Side-chain changes in a nanobody directed at a Corynebacterium SRPBCC domain

An arginine on a helix of the target meets both an acidic and an aromatic side chain of the starting nanobody, forming a salt bridge with one and lying against the other. The target is an SRPBCC domain-containing protein from Corynebacterium, possibly a single domain of it. Every structure here is a prediction, and every statement about binding is inferred from those structures without measurement.

Target sequence: MRDFTASFSVPATREEVYEAITKPKTWWDERVEGDAAEQGSEFHYSDDDRYVGFSVKEADDGKRIVWDVEPTDNPKEDHEWDDTSLIFDIEEDESGKTKVNFTHRGMRPHDSGYEEIAKEWRERIAKGLQPLIRRREENSTDS

Starting nanobody (VHH): QVQLQESGGGLVQAGGSLRLSCAASGNIRDIFEIGWYRQAPGKEREFVAAIANGDVTFYADSVKGRFTISRDNAKNTVYLQMNSLKPEDTAVYYCASDDGDYWGQGTQVTVSS

Structure prediction before any mutation:
Amino acid sequence: MRDFTASFSVPATREEVYEAITKPKTWWDERVEGDAAEQGSEFHYSDDDRYVGFSVKEADDGKRIVWDVEPTDNPKEDHEWDDTSLIFDIEEDESGKTKVNFTHRGMRPHDSGYEEIAKEWRERIAKGLQPLIRRREENSTDS
Amino acid sequence: QVQLQESGGGLVQAGGSLRLSCAASGNIRDIFEIGWYRQAPGKEREFVAAIANGDVTFYADSVKGRFTISRDNAKNTVYLQMNSLKPEDTAVYYCASDDGDYWGQGTQVTVSS
């Protein structure tokens, strides 16, 4: 199995970070549909070429989110994601900032798709999630 | 225009450590992400680690916990600290920017058993 990991720290509360993560339509892709926040809920990503379905396995406010990739009957199902999970661990770091550790766990070691998925995650985390949280904090200090 | 120069490669025994450097010249502020990739003989180039704006860091599973990527903006340099090296880490290591727009020439890392 191969894992992908990303890490960053932001000057936001754990609860603000948690809220941002659980709205993947805002940072991952606007084509995400469903509920990514409530334990037991389902959501999916789809585009012209592929479909990935998820269930919310763990939803521990301000601490941890786990999304499991679920098998579907959709003919576009992207099997590179089969049997994997998306994990966000949220904690306060030494400086009082919030540290996020993202893991896409359990990808297959021989798949040529790992590098493509990893590149997509680098873009979504670094150009989507982290800047979204940072911009919200900057705006909240301008009052 | 950005140029990237790797350094710090060499021969090391298994369990040892090396620190690779990727020095950037030119307009480093135009670089969103600098990453390390490696290629062993007869294999495809693979992602190792990257650091992006906001100090967002990324690691391949094979190096997580053993390698640490960091950036020194004052020196326009990205570092890859490689600890607990294994023979499987033997490769030419490349630094690259922004989805491969700019690449260094590579530095050889050889880990003997």
């Amino acid at each position: 199995m191969r894992d992908f990991t990303a890490s960053f720290s932001v000057p936001a509360t754990r609860e603000e970070v948690y809220e941002a993560i659980t709205k993947p339509k805002t940072w991952w892709d606007e084509r995400v549909e469903g509920d990514a926040a409530e334990q037991g809920s389902e959501f999916h990503y789809s585009d012209d070429d592929r479909y990935v379905g998820f269930s919310v396995k763990e939803a521990d406010d301000g601490k941890r989110i786990v999304w499991d990739v679920e098998p579907t009957d959709n003919p576009k199902e992207d099997h590179e994601w089969d049997d994997t999970s998306l994990i966000f661990d949220i904690e306060e770091d030494e400086s009082g900032k919030t540290k996020v550790n993202f893991t896409h766990r359990g990808m297959r070691p021989h798949d040529s798709g790992y590098e493509e998925i990893a590149k997509e995650w680098r873009e979504r985390i670094a150009k989507g999630l982290q800047p979204l949280i940072r911009r919200r904090e900057e705006n909240s200090t301008d009052s | 225009q950005v140029q990237l120069q790797e350094s710090g490669g060499g021969l090391v025994q298994a369990g040892g450590s090396l620190r690779l450097s990727c020095a950037a010249s030119g307009n480093i502020r135009d670089i969103f992400e600098i990453g390390w990739y490696r290629q062993a003989p007869g294999k495809e180039r693979e992602f190792v680690a990257a650091i992006a704006n906001g100090d967002v860091t990324f690691y391949a599973d094979s190096v997580k916990g053993r390698f640490t990527i960091s950036r020194d903006n004052a020196k326009n340099t990205v570092y890859l600290q490689m600890n607990s090296l294994k023979p499987e880490d033997t490769a030419v290591y490349y630094c690259a920017s922004d989805d491969g727009d700019y690449w260094g020439q590579g530095t050889q890392v050889t880990v003997s058993s």

Residues are numbered sequentially along each chain, without an antibody numbering scheme. The arginine is the target's Arg122, and the site spans its helical surroundings and a neighbouring strand, Phe4 to Phe8. The nanobody's CDR2 reaches both elements, while CDR1 and CDR3 meet the helix. Each design alters the template, the best nanobody so far, and is compared with it.

(1) The change E33Y replaces the CDR1 glutamate that forms the salt bridge with the target's Arg122. It is predicted to be neutral, and the template stands. Tyr33 hydrogen-bonds to the arginine and lies against it, perhaps making up for the lost charge pair, while the nanobody's Lys64 loses contact with the target's Thr5.

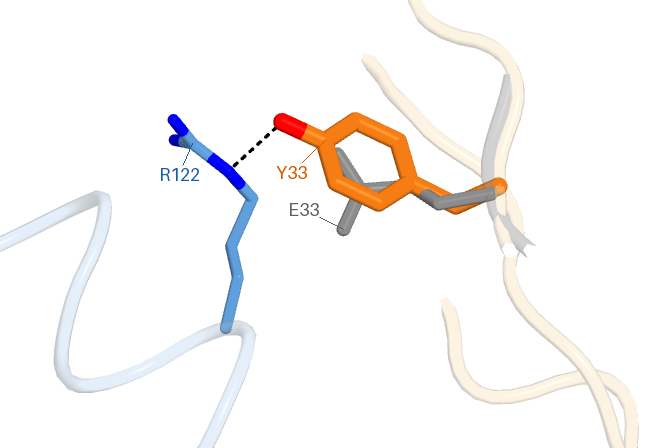
E33Y beside Arg122, with the old side chain in gray, the new one in orange and target residues in blue. These views use one predicted model apiece and draw its polar contacts as dashes; some don't hold up in repeat predictions, and the text doesn't count them.

(2) F58I alters a CDR2 phenylalanine that rests on the target's Phe4, Ala6 and Arg122. The design comes out behind in the prediction and is set aside. Isoleucine touches the same residues, so the difference may lie in shape: a flat ring can cover this surface more fully than a branched chain.

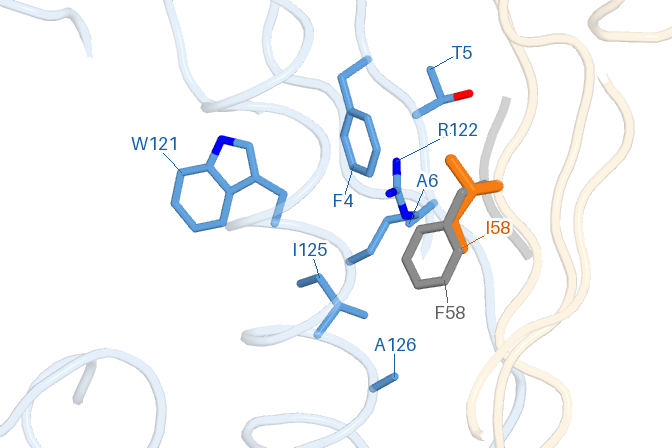
F58I with the target's Phe4, Ala6, Arg122 and their neighbours.

(3) Val56 of CDR2 nestles between strand and helix, against the target's Phe8, Ala126 and Gln130, and V56N makes it an asparagine. The change is predicted to be highly deleterious. No reliable binding pose emerges, plausibly because a polar amide is poorly accommodated between the phenylalanine and alanine.

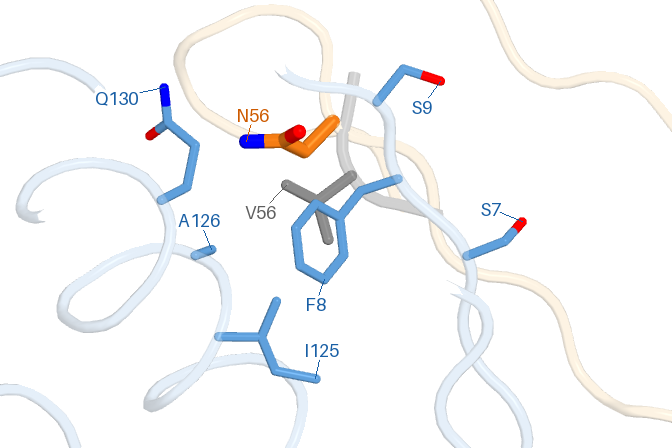
V56N among the target's Phe8, Ile125, Ala126 and Gln130.

(4) Y59H exchanges a CDR2 tyrosine that only grazes the target's Thr5. By the model, this design is more likely to bind, and it becomes the template. His59 makes a backbone hydrogen bond with Thr5. The side chain may therefore act indirectly, letting the main chain settle against the target's strand.

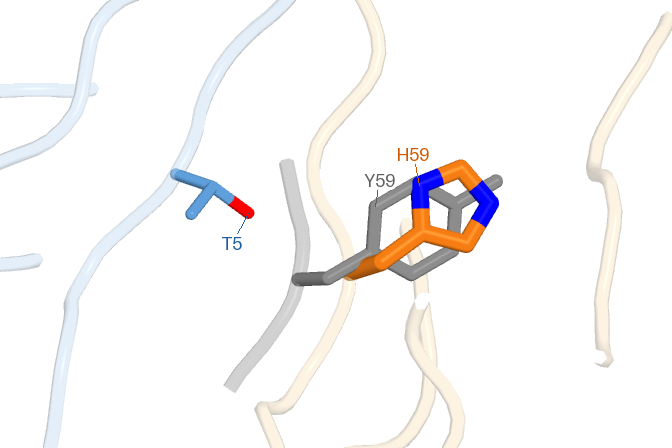
Y59H next to the target's Thr5.

(5) V56Q puts glutamine in place of the valine lying against the target's Phe8, Ala126 and Gln130. The design falls far behind in the prediction. As with asparagine, the complex cannot be placed with confidence, suggesting that a longer reach does not relieve the cost of an amide here.

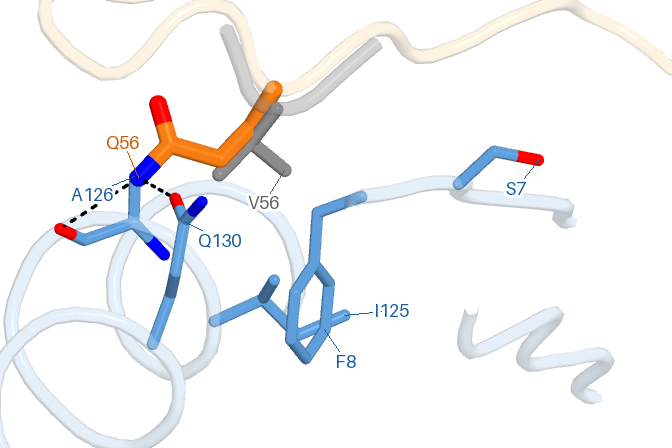
V56Q with the target's Phe8, Ile125, Ala126 and Gln130.

(6) E33Y, now on the His59 template, again removes the nanobody's salt bridge to Arg122. The change is predicted to be tolerated, with no clear gain, and is not retained. This time tyrosine rests on the arginine without a hydrogen bond, so packing alone may substitute for the charge pair.

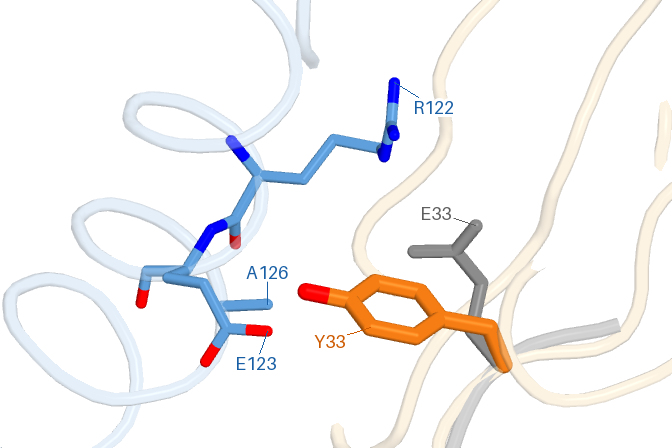
E33Y facing the target's Arg122, Glu123 and Ala126.

(7) Phe32 of CDR1 leans on the target's Ala126 and Lys127, and F32D replaces it with aspartate. This is predicted to be beneficial, and the template now carries both Asp32 and His59. The aspartate gives up Ala126 but stays against Lys127 and forms a salt bridge with it. Complementing the lysine's charge appears more useful than covering it with a ring.

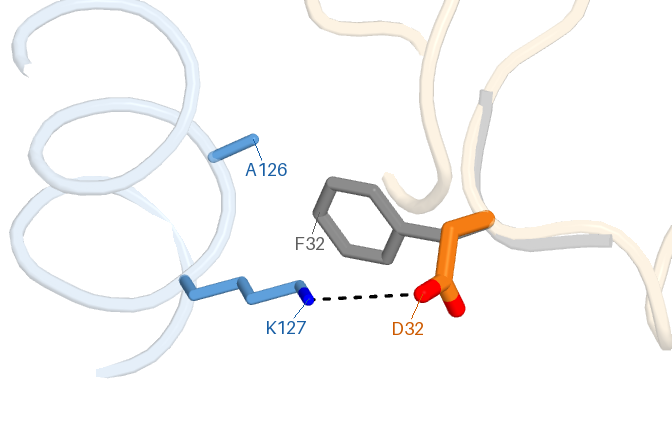
F32D beside the target's Ala126 and Lys127.

(8) F58I is applied to the updated template, removing the ring that contacts the target's Phe4, Ala6 and Arg122. The model finds this design much less likely to bind. Isoleucine again keeps the same partners, consistent with a poorer fit to the same surface, although the contacts do not explain why the penalty is larger now.

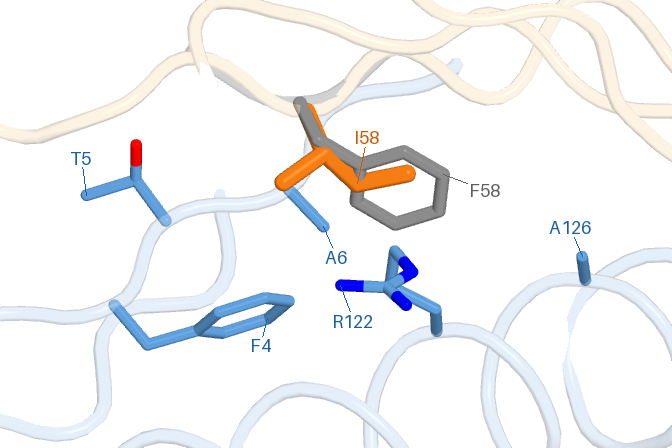
F58I against the target's Phe4, Ala6 and Arg122.

(9) V56L lengthens the nonpolar side chain seated on the target's Phe8, Ala126 and Gln130. It is predicted to be severely damaging. Leucine keeps Phe8 and Ala126 but trades Gln130 for Ile125, and the nanobody's Phe47 comes against Arg122. Hydrophobicity is apparently insufficient: the extra bulk may shift how the nanobody sits.

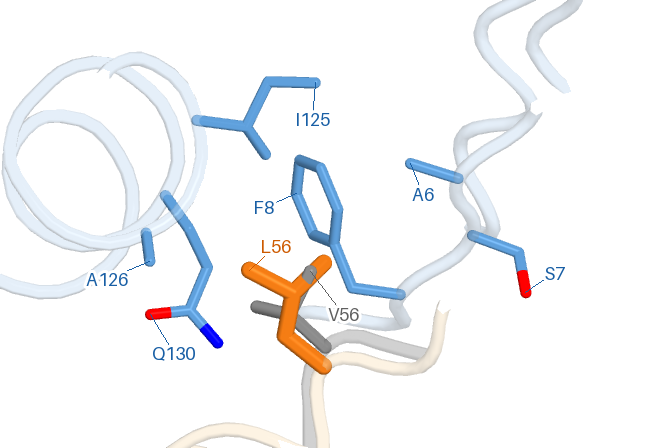
V56L among the target's Phe8, Ile125, Ala126 and Gln130.

(10) With V56K, lysine takes over from the valine touching the target's Phe8, Ala126 and Gln130. The prediction puts this design well behind the template and yields no dependable pose. A long, charged side chain is probably hard to house in a confined, largely nonpolar space.

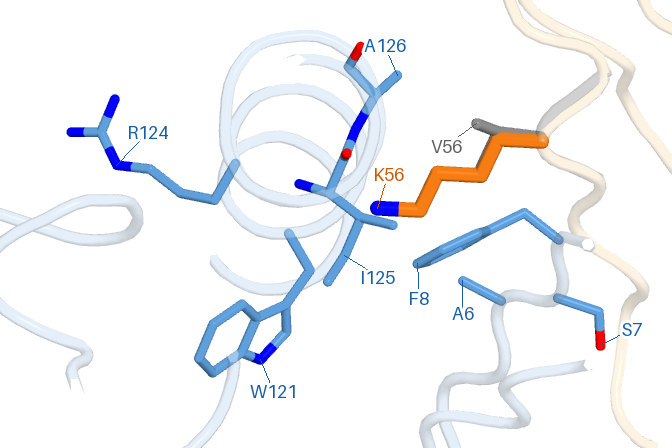
V56K laid onto the template's pose, near the target's Phe8, Ile125 and Ala126.

(11) D55E extends a CDR2 aspartate that only brushes the target's Ser7 and Phe8. The design is less likely to bind, by the model, and is not kept. Yet Glu55 gains a hydrogen bond to Gln130 and a salt bridge with Arg134, and the nanobody's Asn53 bonds to the backbone of Ala126. These added contacts do not account for the decline.

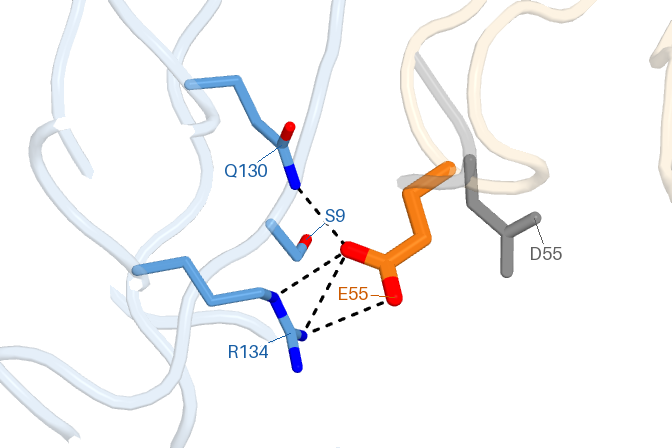
D55E with the target's Ser9, Gln130 and Arg134.

(12) A52V enlarges a CDR2 alanine in marginal contact with the target's Ala126. The change is predicted to be strongly deleterious. Valine presses more fully on Ala126, but its branched side chain may hold the loop away from its preferred position on the helix.

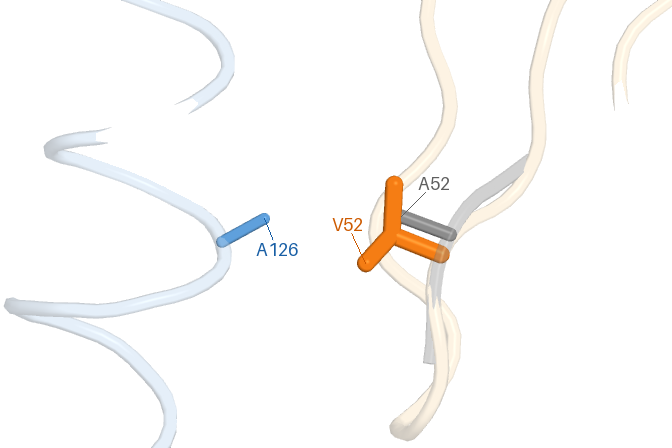
A52V opposite the target's Ala126.

(13) H59Q substitutes glutamine for the histidine that makes a backbone hydrogen bond with the target's Thr5. The design comes out behind in the prediction, so histidine stays. Gln59 scarcely reaches Thr5, and the nanobody's Lys64 also loses that contact. Like tyrosine, glutamine seems less able to position this stretch along the strand.

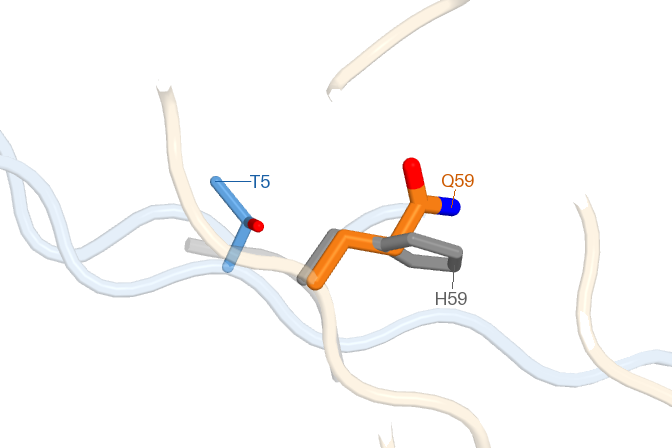
H59Q next to the target's Thr5.

(14) E33Y+F58I+G100Y alters the glutamate paired with the target's Arg122, the ring on Phe4, Ala6 and Arg122, and a CDR3 glycine with no consistent contact. The combination is predicted to be very damaging. Tyr33 bonds to and rests on Arg122, Ile58 keeps the ring's partners, and Tyr100 only skims Lys119 and Arg122. The nanobody's Phe47 meets Arg122, while Asp32 loses its salt bridge. F58I could suffice to explain the result, given design 8, but the contributions cannot be separated.

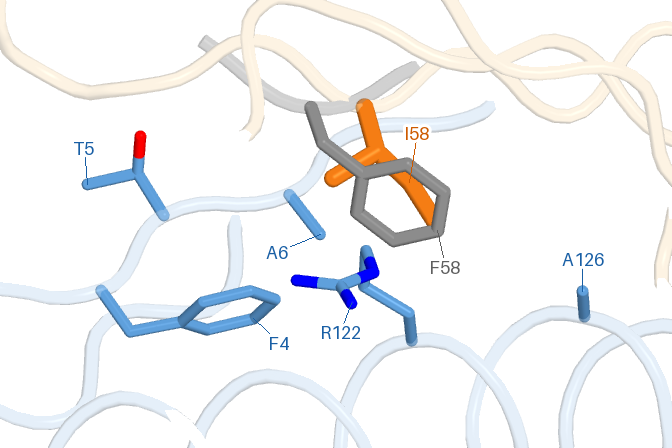
F58I in design 14, with the target's Phe4, Ala6 and Arg122.

(15) E33Y+A52S+F58I changes the same glutamate and phenylalanine, together with the alanine that grazes the target's Ala126. The design comes out level in the prediction, leaving the template in place. Tyr33 hydrogen-bonds to the backbone of Arg122 and lies across Arg122 and Ala126, while Ser52 and Ile58 keep their predecessors' contacts. Val56 gains the target's Ile125, and His59 loses its bond to Thr5. Since F58I alone is so costly on this template, the other two changes together appear to compensate.

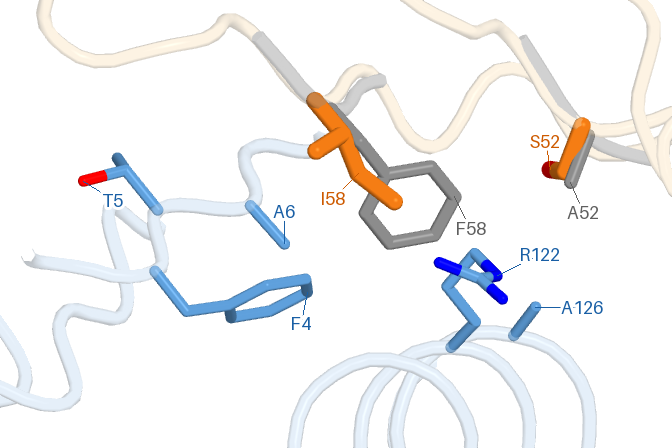
F58I and A52S with the target's Phe4, Ala6, Arg122 and Ala126.

(16) V56R introduces arginine where valine meets the target's Phe8, Ala126 and Gln130. By the model, the nanobody is far less likely to bind. Its pose is uncertain, as with lysine, and bulk and charge are again the probable obstacles.

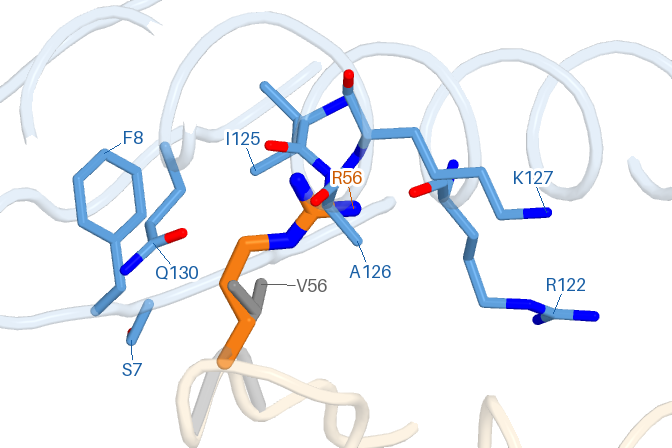
V56R laid onto the template's pose, near the target's Phe8, Ala126, Lys127 and Gln130.

(17) V56Q is repeated with Asp32 present, replacing the valine against the target's Phe8, Ala126 and Gln130. It is again predicted to be highly deleterious, with no trustworthy pose. The CDR1 salt bridge apparently cannot offset a poor fit between strand and helix.

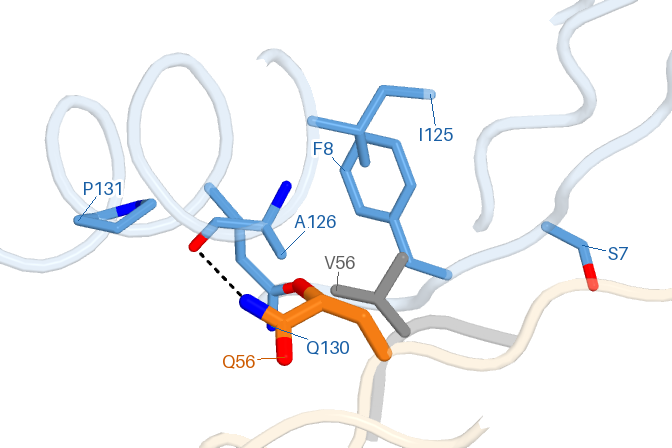
V56Q among the target's Phe8, Ile125, Ala126 and Gln130.

(18) E33Y+A52S+D101L replaces the glutamate paired with the target's Arg122, the alanine near Ala126, and a CDR3 aspartate without lasting target contact. This is predicted to be advantageous, and all three changes enter the template. Tyr33 lies on Arg122 and Ala126 and hydrogen-bonds to both Glu123 and the backbone of Arg122. Ser52 remains in light contact with Ala126, and Leu101 makes no steady contact. Serine may help seat the tyrosine, as design 15 also suggests, but no single change can be credited.

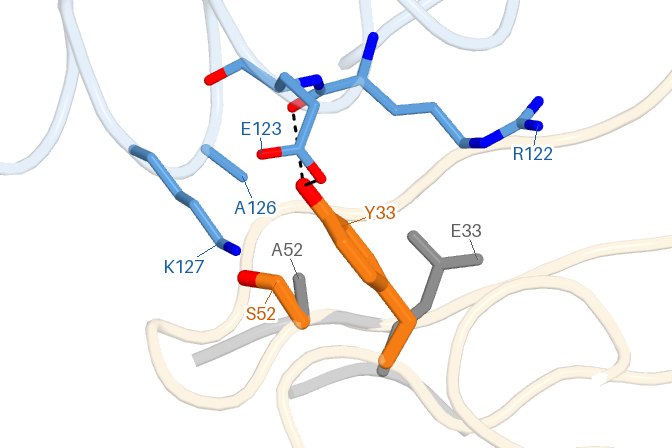
E33Y and A52S with the target's Arg122, Glu123, Ala126 and Lys127.

Design 18 is the best overall, carrying F32D+E33Y+A52S+Y59H+D101L. It comes out far ahead of the starting nanobody in the prediction, and its interface is modelled with confidence.

Final sequence: QVQLQESGGGLVQAGGSLRLSCAASGNIRDIDYIGWYRQAPGKEREFVAAISNGDVTFHADSVKGRFTISRDNAKNTVYLQMNSLKPEDTAVYYCASDDGLYWGQGTQVTVSS

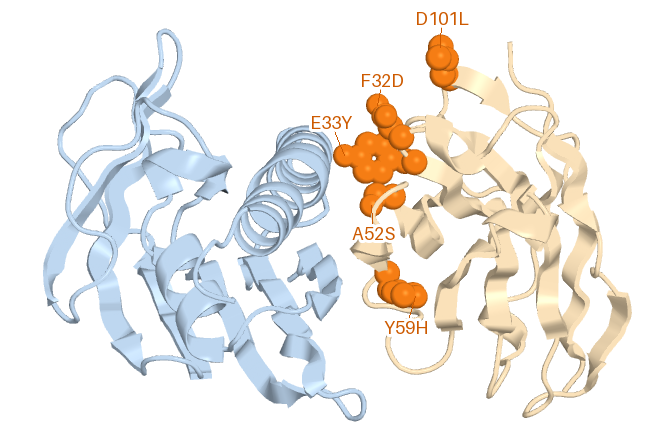
The final complex, with the target in pale blue, the nanobody in pale orange and the changed side chains as orange spheres.

Against this target, the predictions favor a binder that spans strand and helix with closely fitted side chains. Valine at nanobody position 56 suits the space by the target's Phe8, Ala126 and Gln130, and the ring of Phe58 suits Phe4, Ala6 and Arg122. Backbone hydrogen bonds secure the edges, from Thr57 to the target's Ser7, His59 to Thr5 and Gly54 to Gln130. Along the helix, the model prefers aspartate at position 32 opposite Lys127, and favors Tyr33 in the company of Ser52 and Leu101. In that arrangement the nanobody's Asp99, initially paired with Lys119, supplies the salt bridge to Arg122.

The predictions argue against larger or polar residues at position 56, valine at 52, isoleucine at 58, glutamine at 59 and glutamate at 55. Additional contacts alone are a poor guide here, and the favored designs complement the helix's charges while preserving the close fit of CDR2.